# Fitting a minibinder to a DUF3861 protein

A lone histidine, set in a loop, was the only aromatic residue at this binding site. Beside it lay helices bearing hydrophobic side chains among lysines and arginines. The target was a DUF3861 domain-containing protein from Xanthomonadaceae, and the binder had 72 residues. Every structure and binding effect described here was predicted by computer, not measured.

The target sequence: MANSSHRYRLTVTPIESDGLPCQNRCTLEFEHSCHDDWTRILENVQRLRGFNGDERAALVIGTKLLSGLMLAHRKDQADLFEPLQPALAEFIKGLKQRSTLQGDELR

The starting binder: SEEEEEIFFDFIDYALDVMAENDLSDSEAERLIEEVVEMAAEEVPSADEAFLERLRKKLKIYYRLLFLDVPQ

Computed backbone of the complex, before any changes:
């Protein structure tokens, strides 16, 4: 899978505000490129206990969006990301372990 | 120094390109990381143990950030 660059369009549509249905609200839309197949990851985290399906999707997508930006801006935004990089890497390792789909640990 | 930091990220960029272009298992990625550290030790006269350990730790971190799904 040497050419595994995936391009996603993310769309956020407000559907409720202050407990009332939203009407005529702007949809936020943006694109993101990533080396991971998010549908495959979502299949792998189906066994993640303590979260429902929406929460698992939010965890995967949120994590990948952040890690992608941290990598893309590893040089020019190092001040911003450096304190978080080790913690996020450990979180990702833990997430994979909890999902019971594990390759060999990176040593 | 600025020159050392540029060299540091050159090795990082090389390793990330190999990881992104290949389906490496965790074991294969670990081997690649050690090979890159060895290359730096041989090619950078000023590389001390602190530089090499920093490079190794960053490569491990960046590998985790690059892939949430690791193929077998």

The binder's third helix lay along the target's helices, with its tail reaching toward target Asp36 and Lys96. Each step mutated the working design, meaning the best binder so far.

## The third helix and its neighbors

We begin with p.Tyr62Phe and p.Leu68Met, which together improved predicted binding. Binder residue 62, in the third helix, lost its hydroxyl but still lay against target Leu71, Arg74 and Gln85. In the tail, methionine kept the leucine's backbone hydrogen bond to target Asp36 and its contacts with Ile41, Ile92 and Leu95, while leaving Val60 and Lys96. Its flexible chain may have fitted that greasy patch more comfortably. Both mutations entered the working design.

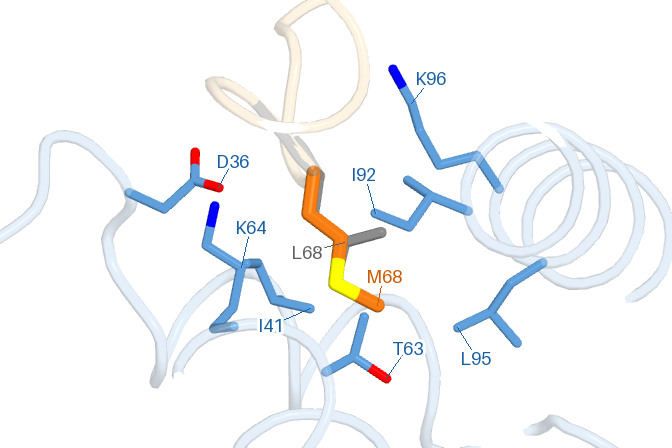
Here p.Leu68Met is shown with the old side chain gray, the new one orange, and target residues including Ile41, Ile92 and Leu95 blue. In every panel, a dashed line is a polar contact in that particular model; only those that persist from model to model count as bonds in the text.

Step two combined p.Ala20Asn, p.Ile61Asn and p.Phe62Asn, and the calculation disfavored it. Binder Asn20, in the first helix, only grazed target His35. Asn61 lost target Pro86, and Asn62 gave up Arg74, though it hydrogen-bonded to Gln85. Small polar amides probably made poor replacements for hydrophobic cover.

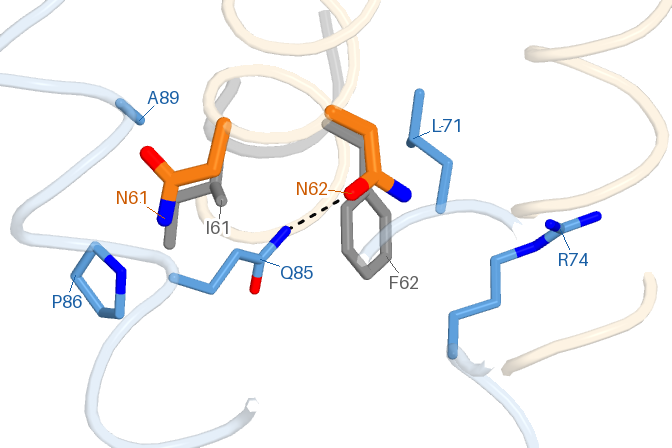
Mutations p.Ile61Asn and p.Phe62Asn appear with target Leu71, Arg74, Gln85 and Pro86.

With p.Lys58Asn and p.Arg64Ile, predicted binding was essentially unchanged. Binder residue 58 lost its salt bridge to target Glu82. Further along the helix, Ile64 removed a positive charge near target Lys96 and reached Ile92. A loss and a gain may have cancelled, and neither mutation was kept.

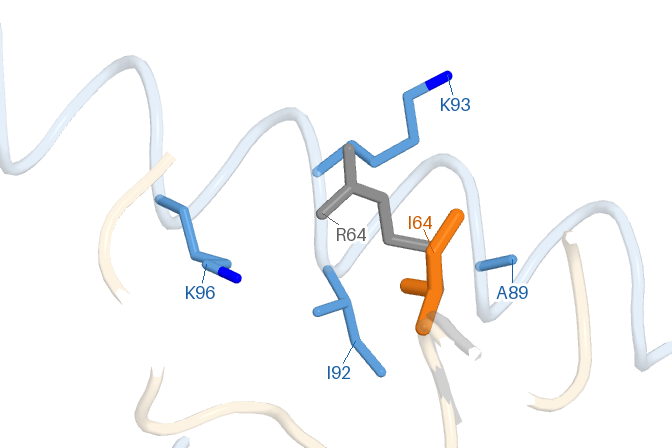
Mutation p.Arg64Ile is drawn beside target Ala89, Ile92, Lys93 and Lys96.

Next came p.Glu21Pro, whose predicted effect was neutral. The glutamate, late in the binder's first helix, had no steady partner. With proline there, the backbone hydrogen-bonded to that of target Asn3, but this brought no evident benefit and the glutamate stayed.

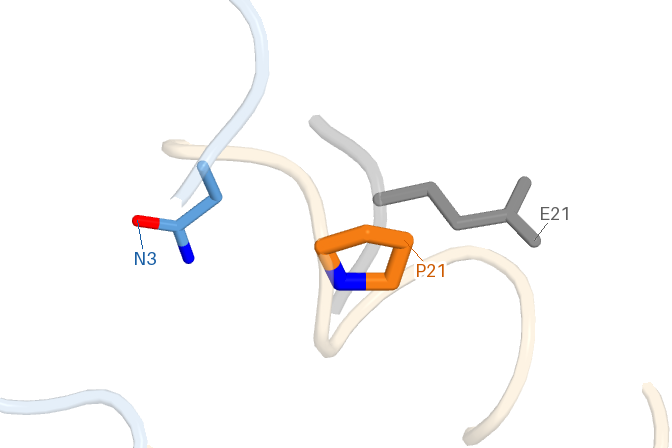
Mutation p.Glu21Pro is seen near target Asn3.

For p.Lys58Arg with p.Leu65Trp, the predicted effect was strongly negative. Binder Leu65 had nestled among target Ser67, Met70, Leu71 and Leu88, but the mutant could not be placed reliably, so its contacts were unknown. Arginine preserved the charge at 58, which makes crowding by tryptophan the likelier, though unproven, cause.

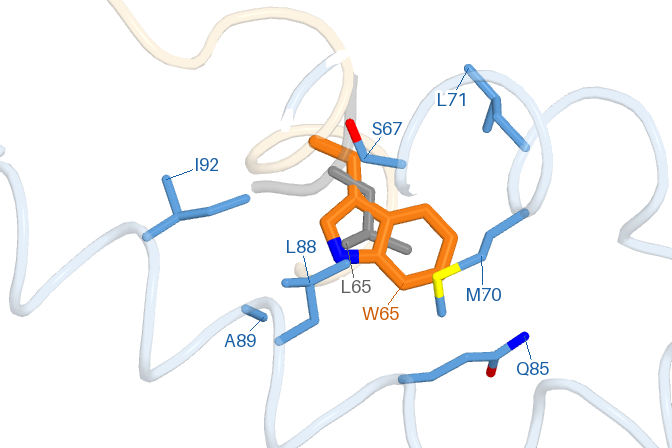
Mutation p.Leu65Trp is displayed with target Ser67, Met70, Leu71 and Leu88.

Step six brought p.Arg64Tyr, p.Leu65Phe and p.Phe67Met, and the calculation favored it. Binder Phe65 retained the leucine's packing partners and extended to target Gln85, Ala89 and Ile92. Tyr64 replaced a positive charge with a ring lying along target Ile92, Lys93 and Lys96. In the tail, Met67 stayed against target His35 and added a backbone hydrogen bond to Lys96. Fuller hydrophobic packing plausibly outweighed the loss of binder Asp69's salt bridge to target Arg40, although no single mutation could be credited. All three were carried forward.

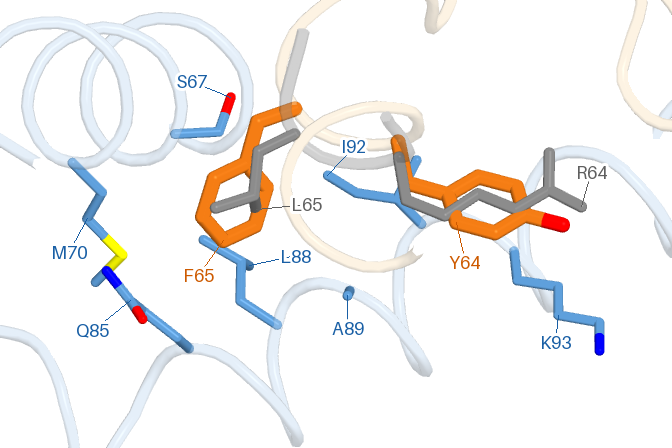
Mutations p.Leu65Phe and p.Arg64Tyr are shown among target Met70, Leu88, Ala89, Ile92 and Lys93.

## The first helix and the hydrophobic groove

Together, p.Phe9His, p.Asp23Asn and p.Leu32Ile left predicted binding much as it was. In the binder's first helix, His9 kept target Lys75 but lost Arg74. Asn23, in a loop, hydrogen-bonded to target His35 just as aspartate had, and residue 32 had no steady contact in either form. The working design stood.

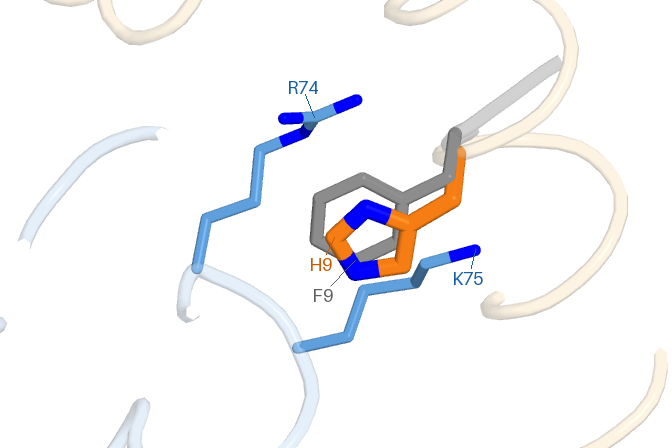
Mutation p.Phe9His is pictured with target Arg74 and Lys75.

Then p.Phe65Leu and p.Met68Phe moved the ring from helix to tail, and predicted binding was reduced. Binder Leu65 no longer reached target Met70, Gln85 or Ile92. Phe68 kept the methionine's partners and added target Lys96, apparently without making up for the emptier groove around position 65.

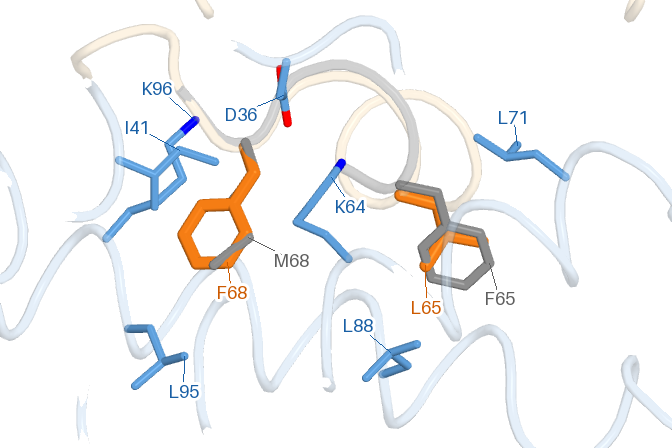
Mutations p.Phe65Leu and p.Met68Phe appear with target Ile41, Leu71, Leu88, Leu95 and Lys96.

On its own, p.Ile61Leu had a negative predicted effect. Both isomers touched target Gln85, Pro86 and Ala89, while distant binder Asp69 slipped away from target Arg40. The contacts offered no clear explanation, and isoleucine remained.

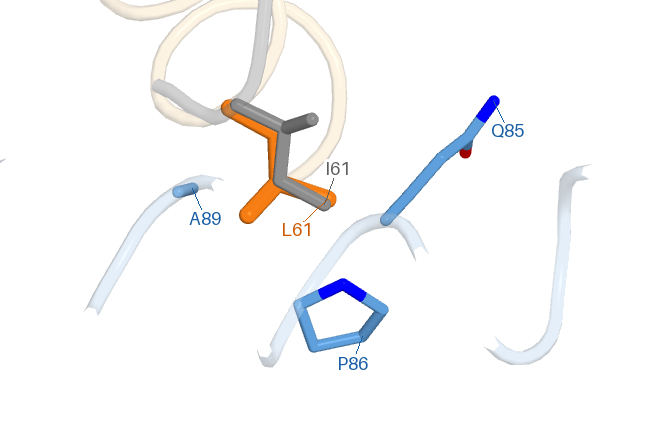
Mutation p.Ile61Leu is drawn against target Gln85, Pro86 and Ala89.

The combination of p.Asp23Asn, p.Phe65Thr and p.Leu66Met was heavily disfavored by the calculation. Binder Thr65 lost target Ser67, Leu71 and Gln85, and both Asn23 and Met66 let go of target His35. Neighboring binder Tyr64 also lost much of its packing. A small, polar threonine probably could not fill the space the ring had occupied.

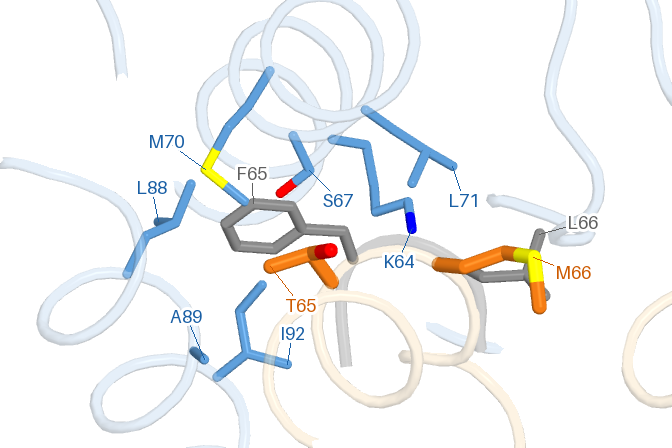
Mutations p.Phe65Thr and p.Leu66Met are seen with target Ser67, Met70, Leu71 and Leu88.

## The charged rim and the helix beside it

Step eleven made p.Glu21Gln, p.Lys58Ile and p.Asp69Asn, and the predicted effect was negative. Binder residue 21 had scarcely been in contact. Ile58 forfeited the salt bridge to target Glu82 and the hydrogen bond to Gln85. In the tail, Asn69 removed a like charge near target Asp36, but lost Arg40 and the hydrogen bonds to Asp36 and Asp37. The missing polar links may have cost more than the relief was worth.

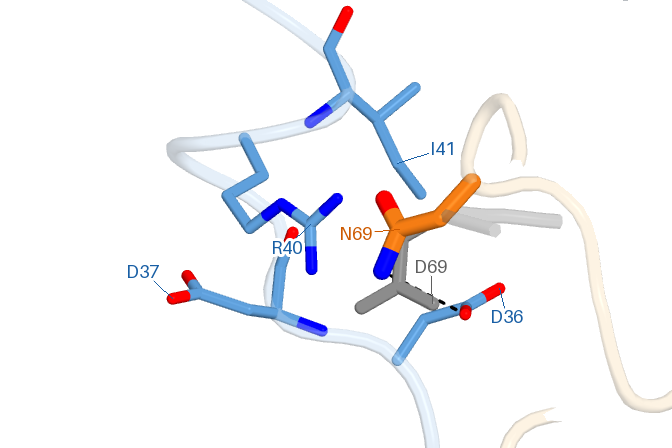
Mutation p.Asp69Asn is shown beside target Asp36, Asp37 and Arg40.

With p.Phe65Ile and p.Leu66Trp, predicted binding fell sharply. Binder Ile65 lost target Met70, Ile92 and the backbone hydrogen bond to Lys64. Trp66, for all its bulk, found only the leucine's partners, target His35 and Leu71, and binder Asp23 lost its bond to that histidine. A branched residue beside an oversized one may have unseated the helix end.

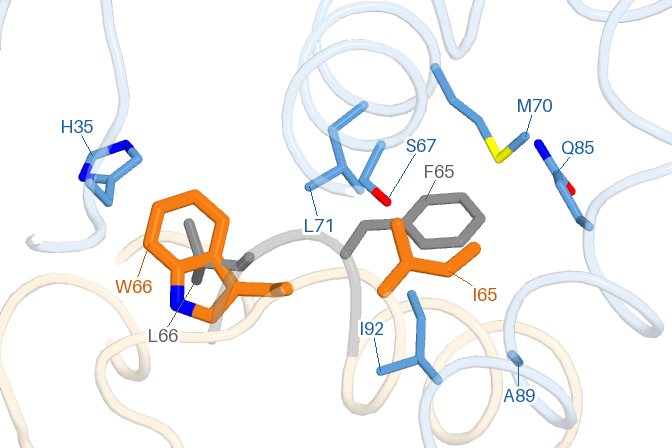
Mutations p.Phe65Ile and p.Leu66Trp are displayed with target His35, Met70, Leu71 and Ile92.

Restoring the hydroxyl through p.Phe62Tyr left predicted binding about the same. The binder's ring still rested on target Leu71 and Arg74, though no longer on Gln85. This suggested that Met68 had supplied the gain in step one, although the surrounding sequence had since changed. Phenylalanine was retained.

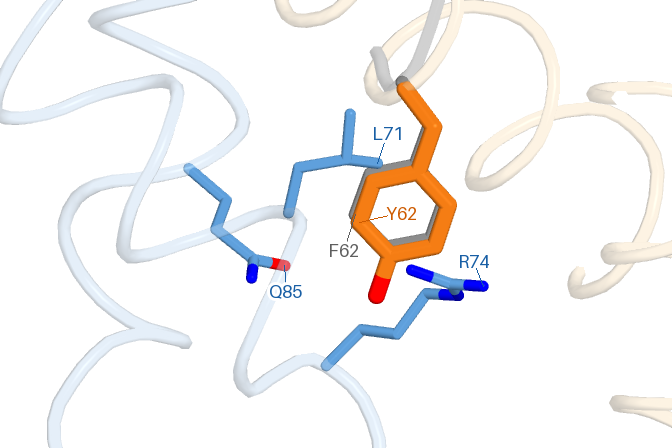
Mutation p.Phe62Tyr is pictured with target Leu71, Arg74 and Gln85.

The pair p.Asp26Glu and p.Phe65Met was disfavored by the calculation. In the binder's second helix, the longer acid lost the salt bridge to target Lys96. Met65 stayed with target Met70 and Leu71 but missed Leu88, Ala89 and Ile92, covering only one side of the groove. The salt bridge from binder Lys58 to target Glu82 also disappeared, so several losses could have contributed.

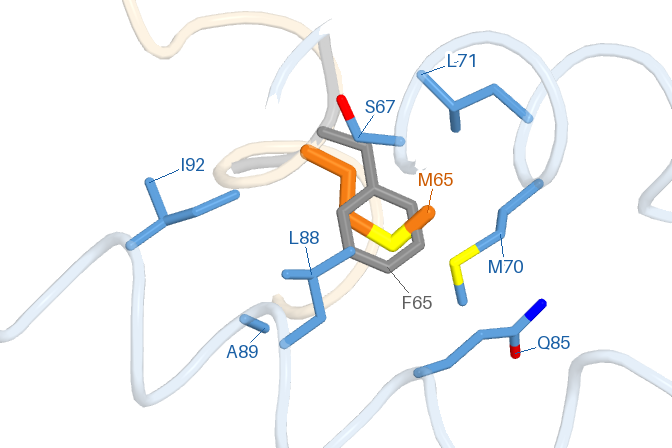
Mutation p.Phe65Met is drawn between target Met70, Leu71, Leu88 and Ile92.

## The outer helices and the tail

Step fifteen paired p.Phe9His with p.Glu43Gln, and the predicted effect was negligible. Binder His9 again held target Lys75 without Arg74, while second-helix residue 43 made no steady contact. Neither was adopted, but position 9 seemed tolerant of a smaller, more polar ring.

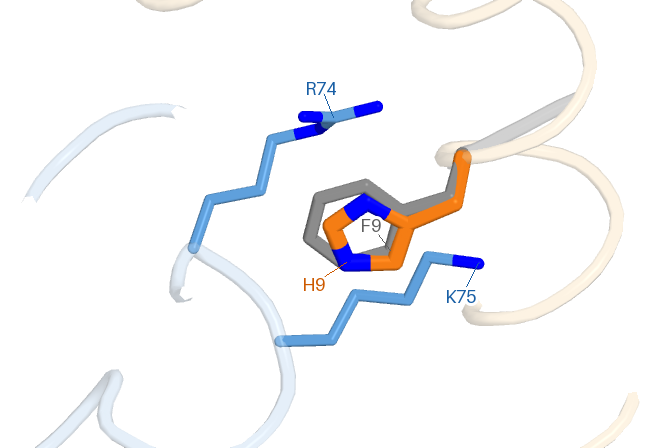
Mutation p.Phe9His appears next to target Arg74 and Lys75.

When p.Glu21Met accompanied p.Ile61Leu, predicted binding was roughly unchanged. Binder Met21 merely brushed target Met1, and Leu61 kept the isoleucine's partners. The contacts did not reveal why leucine fared better here than alone, and the working design stayed as it was.

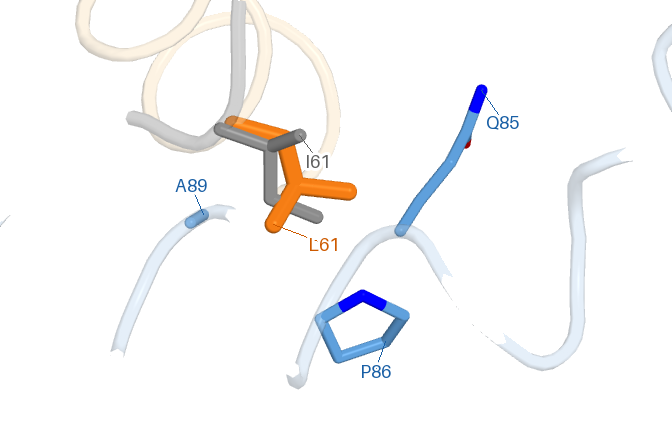
Mutation p.Ile61Leu is seen with target Gln85, Pro86 and Ala89.

Next, p.Asp26Lys and p.Phe65Val reduced predicted binding. Reversing the charge at binder position 26 removed the salt bridge to target Lys96. Val65 fell short of target Gln85, Leu88, Ala89 and Ile92, and binder Tyr64 lost Ile92 and Lys96. Again, a smaller side chain probably left the groove underfilled.

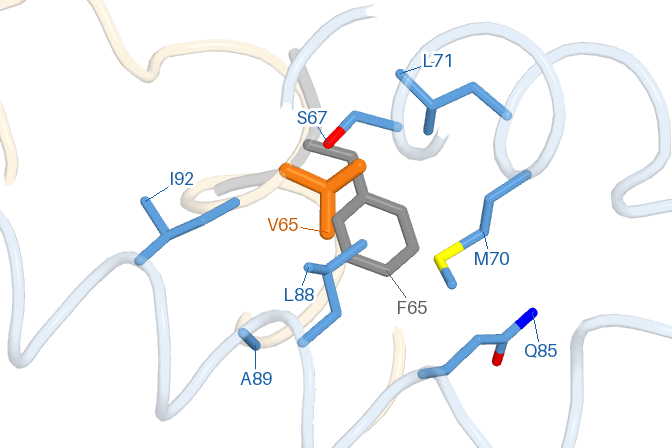
Mutation p.Phe65Val is shown among target Met70, Leu71, Leu88 and Ile92.

For p.Val70Ala, the predicted effect was positive. This residue in the binder's tail made a backbone hydrogen bond to target Lys96 both before and after, and binder Tyr64 lost its contact with that lysine. The contacts did not explain the gain, though a smaller side chain may have let the tail settle more easily. Alanine joined the working design.

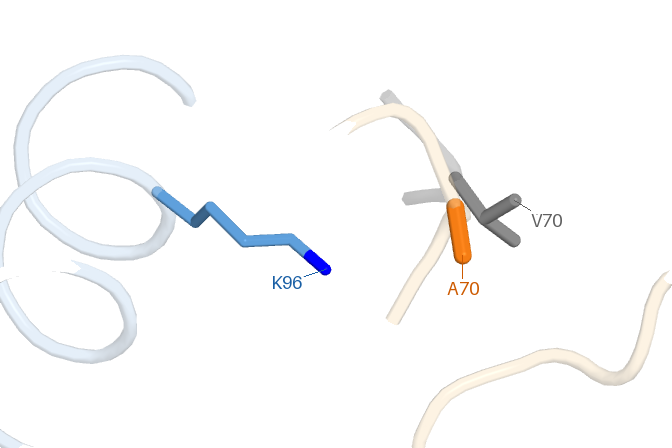
Mutation p.Val70Ala is drawn beside target Lys96.

## What the target wants

That design was the best overall, with a confidently modelled interface and predicted binding far better than at the start. It carried p.Tyr62Phe, p.Arg64Tyr, p.Leu65Phe, p.Phe67Met, p.Leu68Met and p.Val70Ala.

The final binder: SEEEEEIFFDFIDYALDVMAENDLSDSEAERLIEEVVEMAAEEVPSADEAFLERLRKKLKIFYYFLMMDAPQ

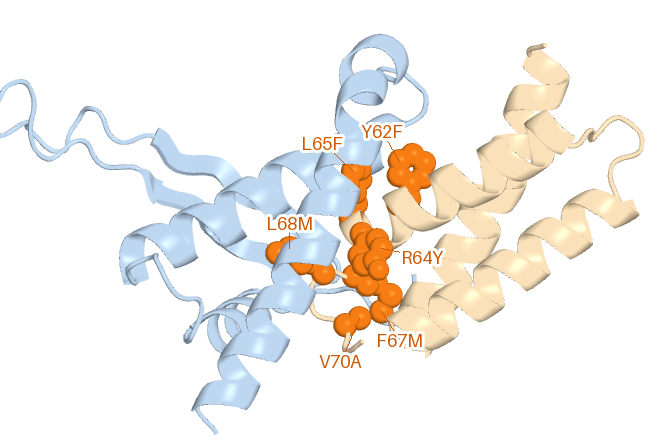
The whole final complex shows the target in pale blue, the binder in pale orange, and side chains that differ from the start as orange spheres.

The predictions favored an interface carried by the binder's third helix and tail. At its center was Phe65, spanning the groove from target Met70 and Leu71 to Leu88 and Ile92. Every variant that replaced this ring fared worse, though each also carried another mutation. Around it, the favored binder had isoleucine at 61, phenylalanine or tyrosine at 62, tyrosine at 64, leucine at 66 and methionine at 67. Its tail placed flexible Met68 against target Ile41 and Ile92, with a small alanine at 70.

At the rim, the best model paired binder Asp13 with target Arg74, Asp23 with His35, Asp26 with Lys96 and Lys58 with Glu82, though none of these pairs was tested alone. The predictions argued against combinations that put small polar residues at binder positions 61, 62 or 65, introduced tryptophan at 65 or 66, or stripped polar links from the rim without adding packing in return.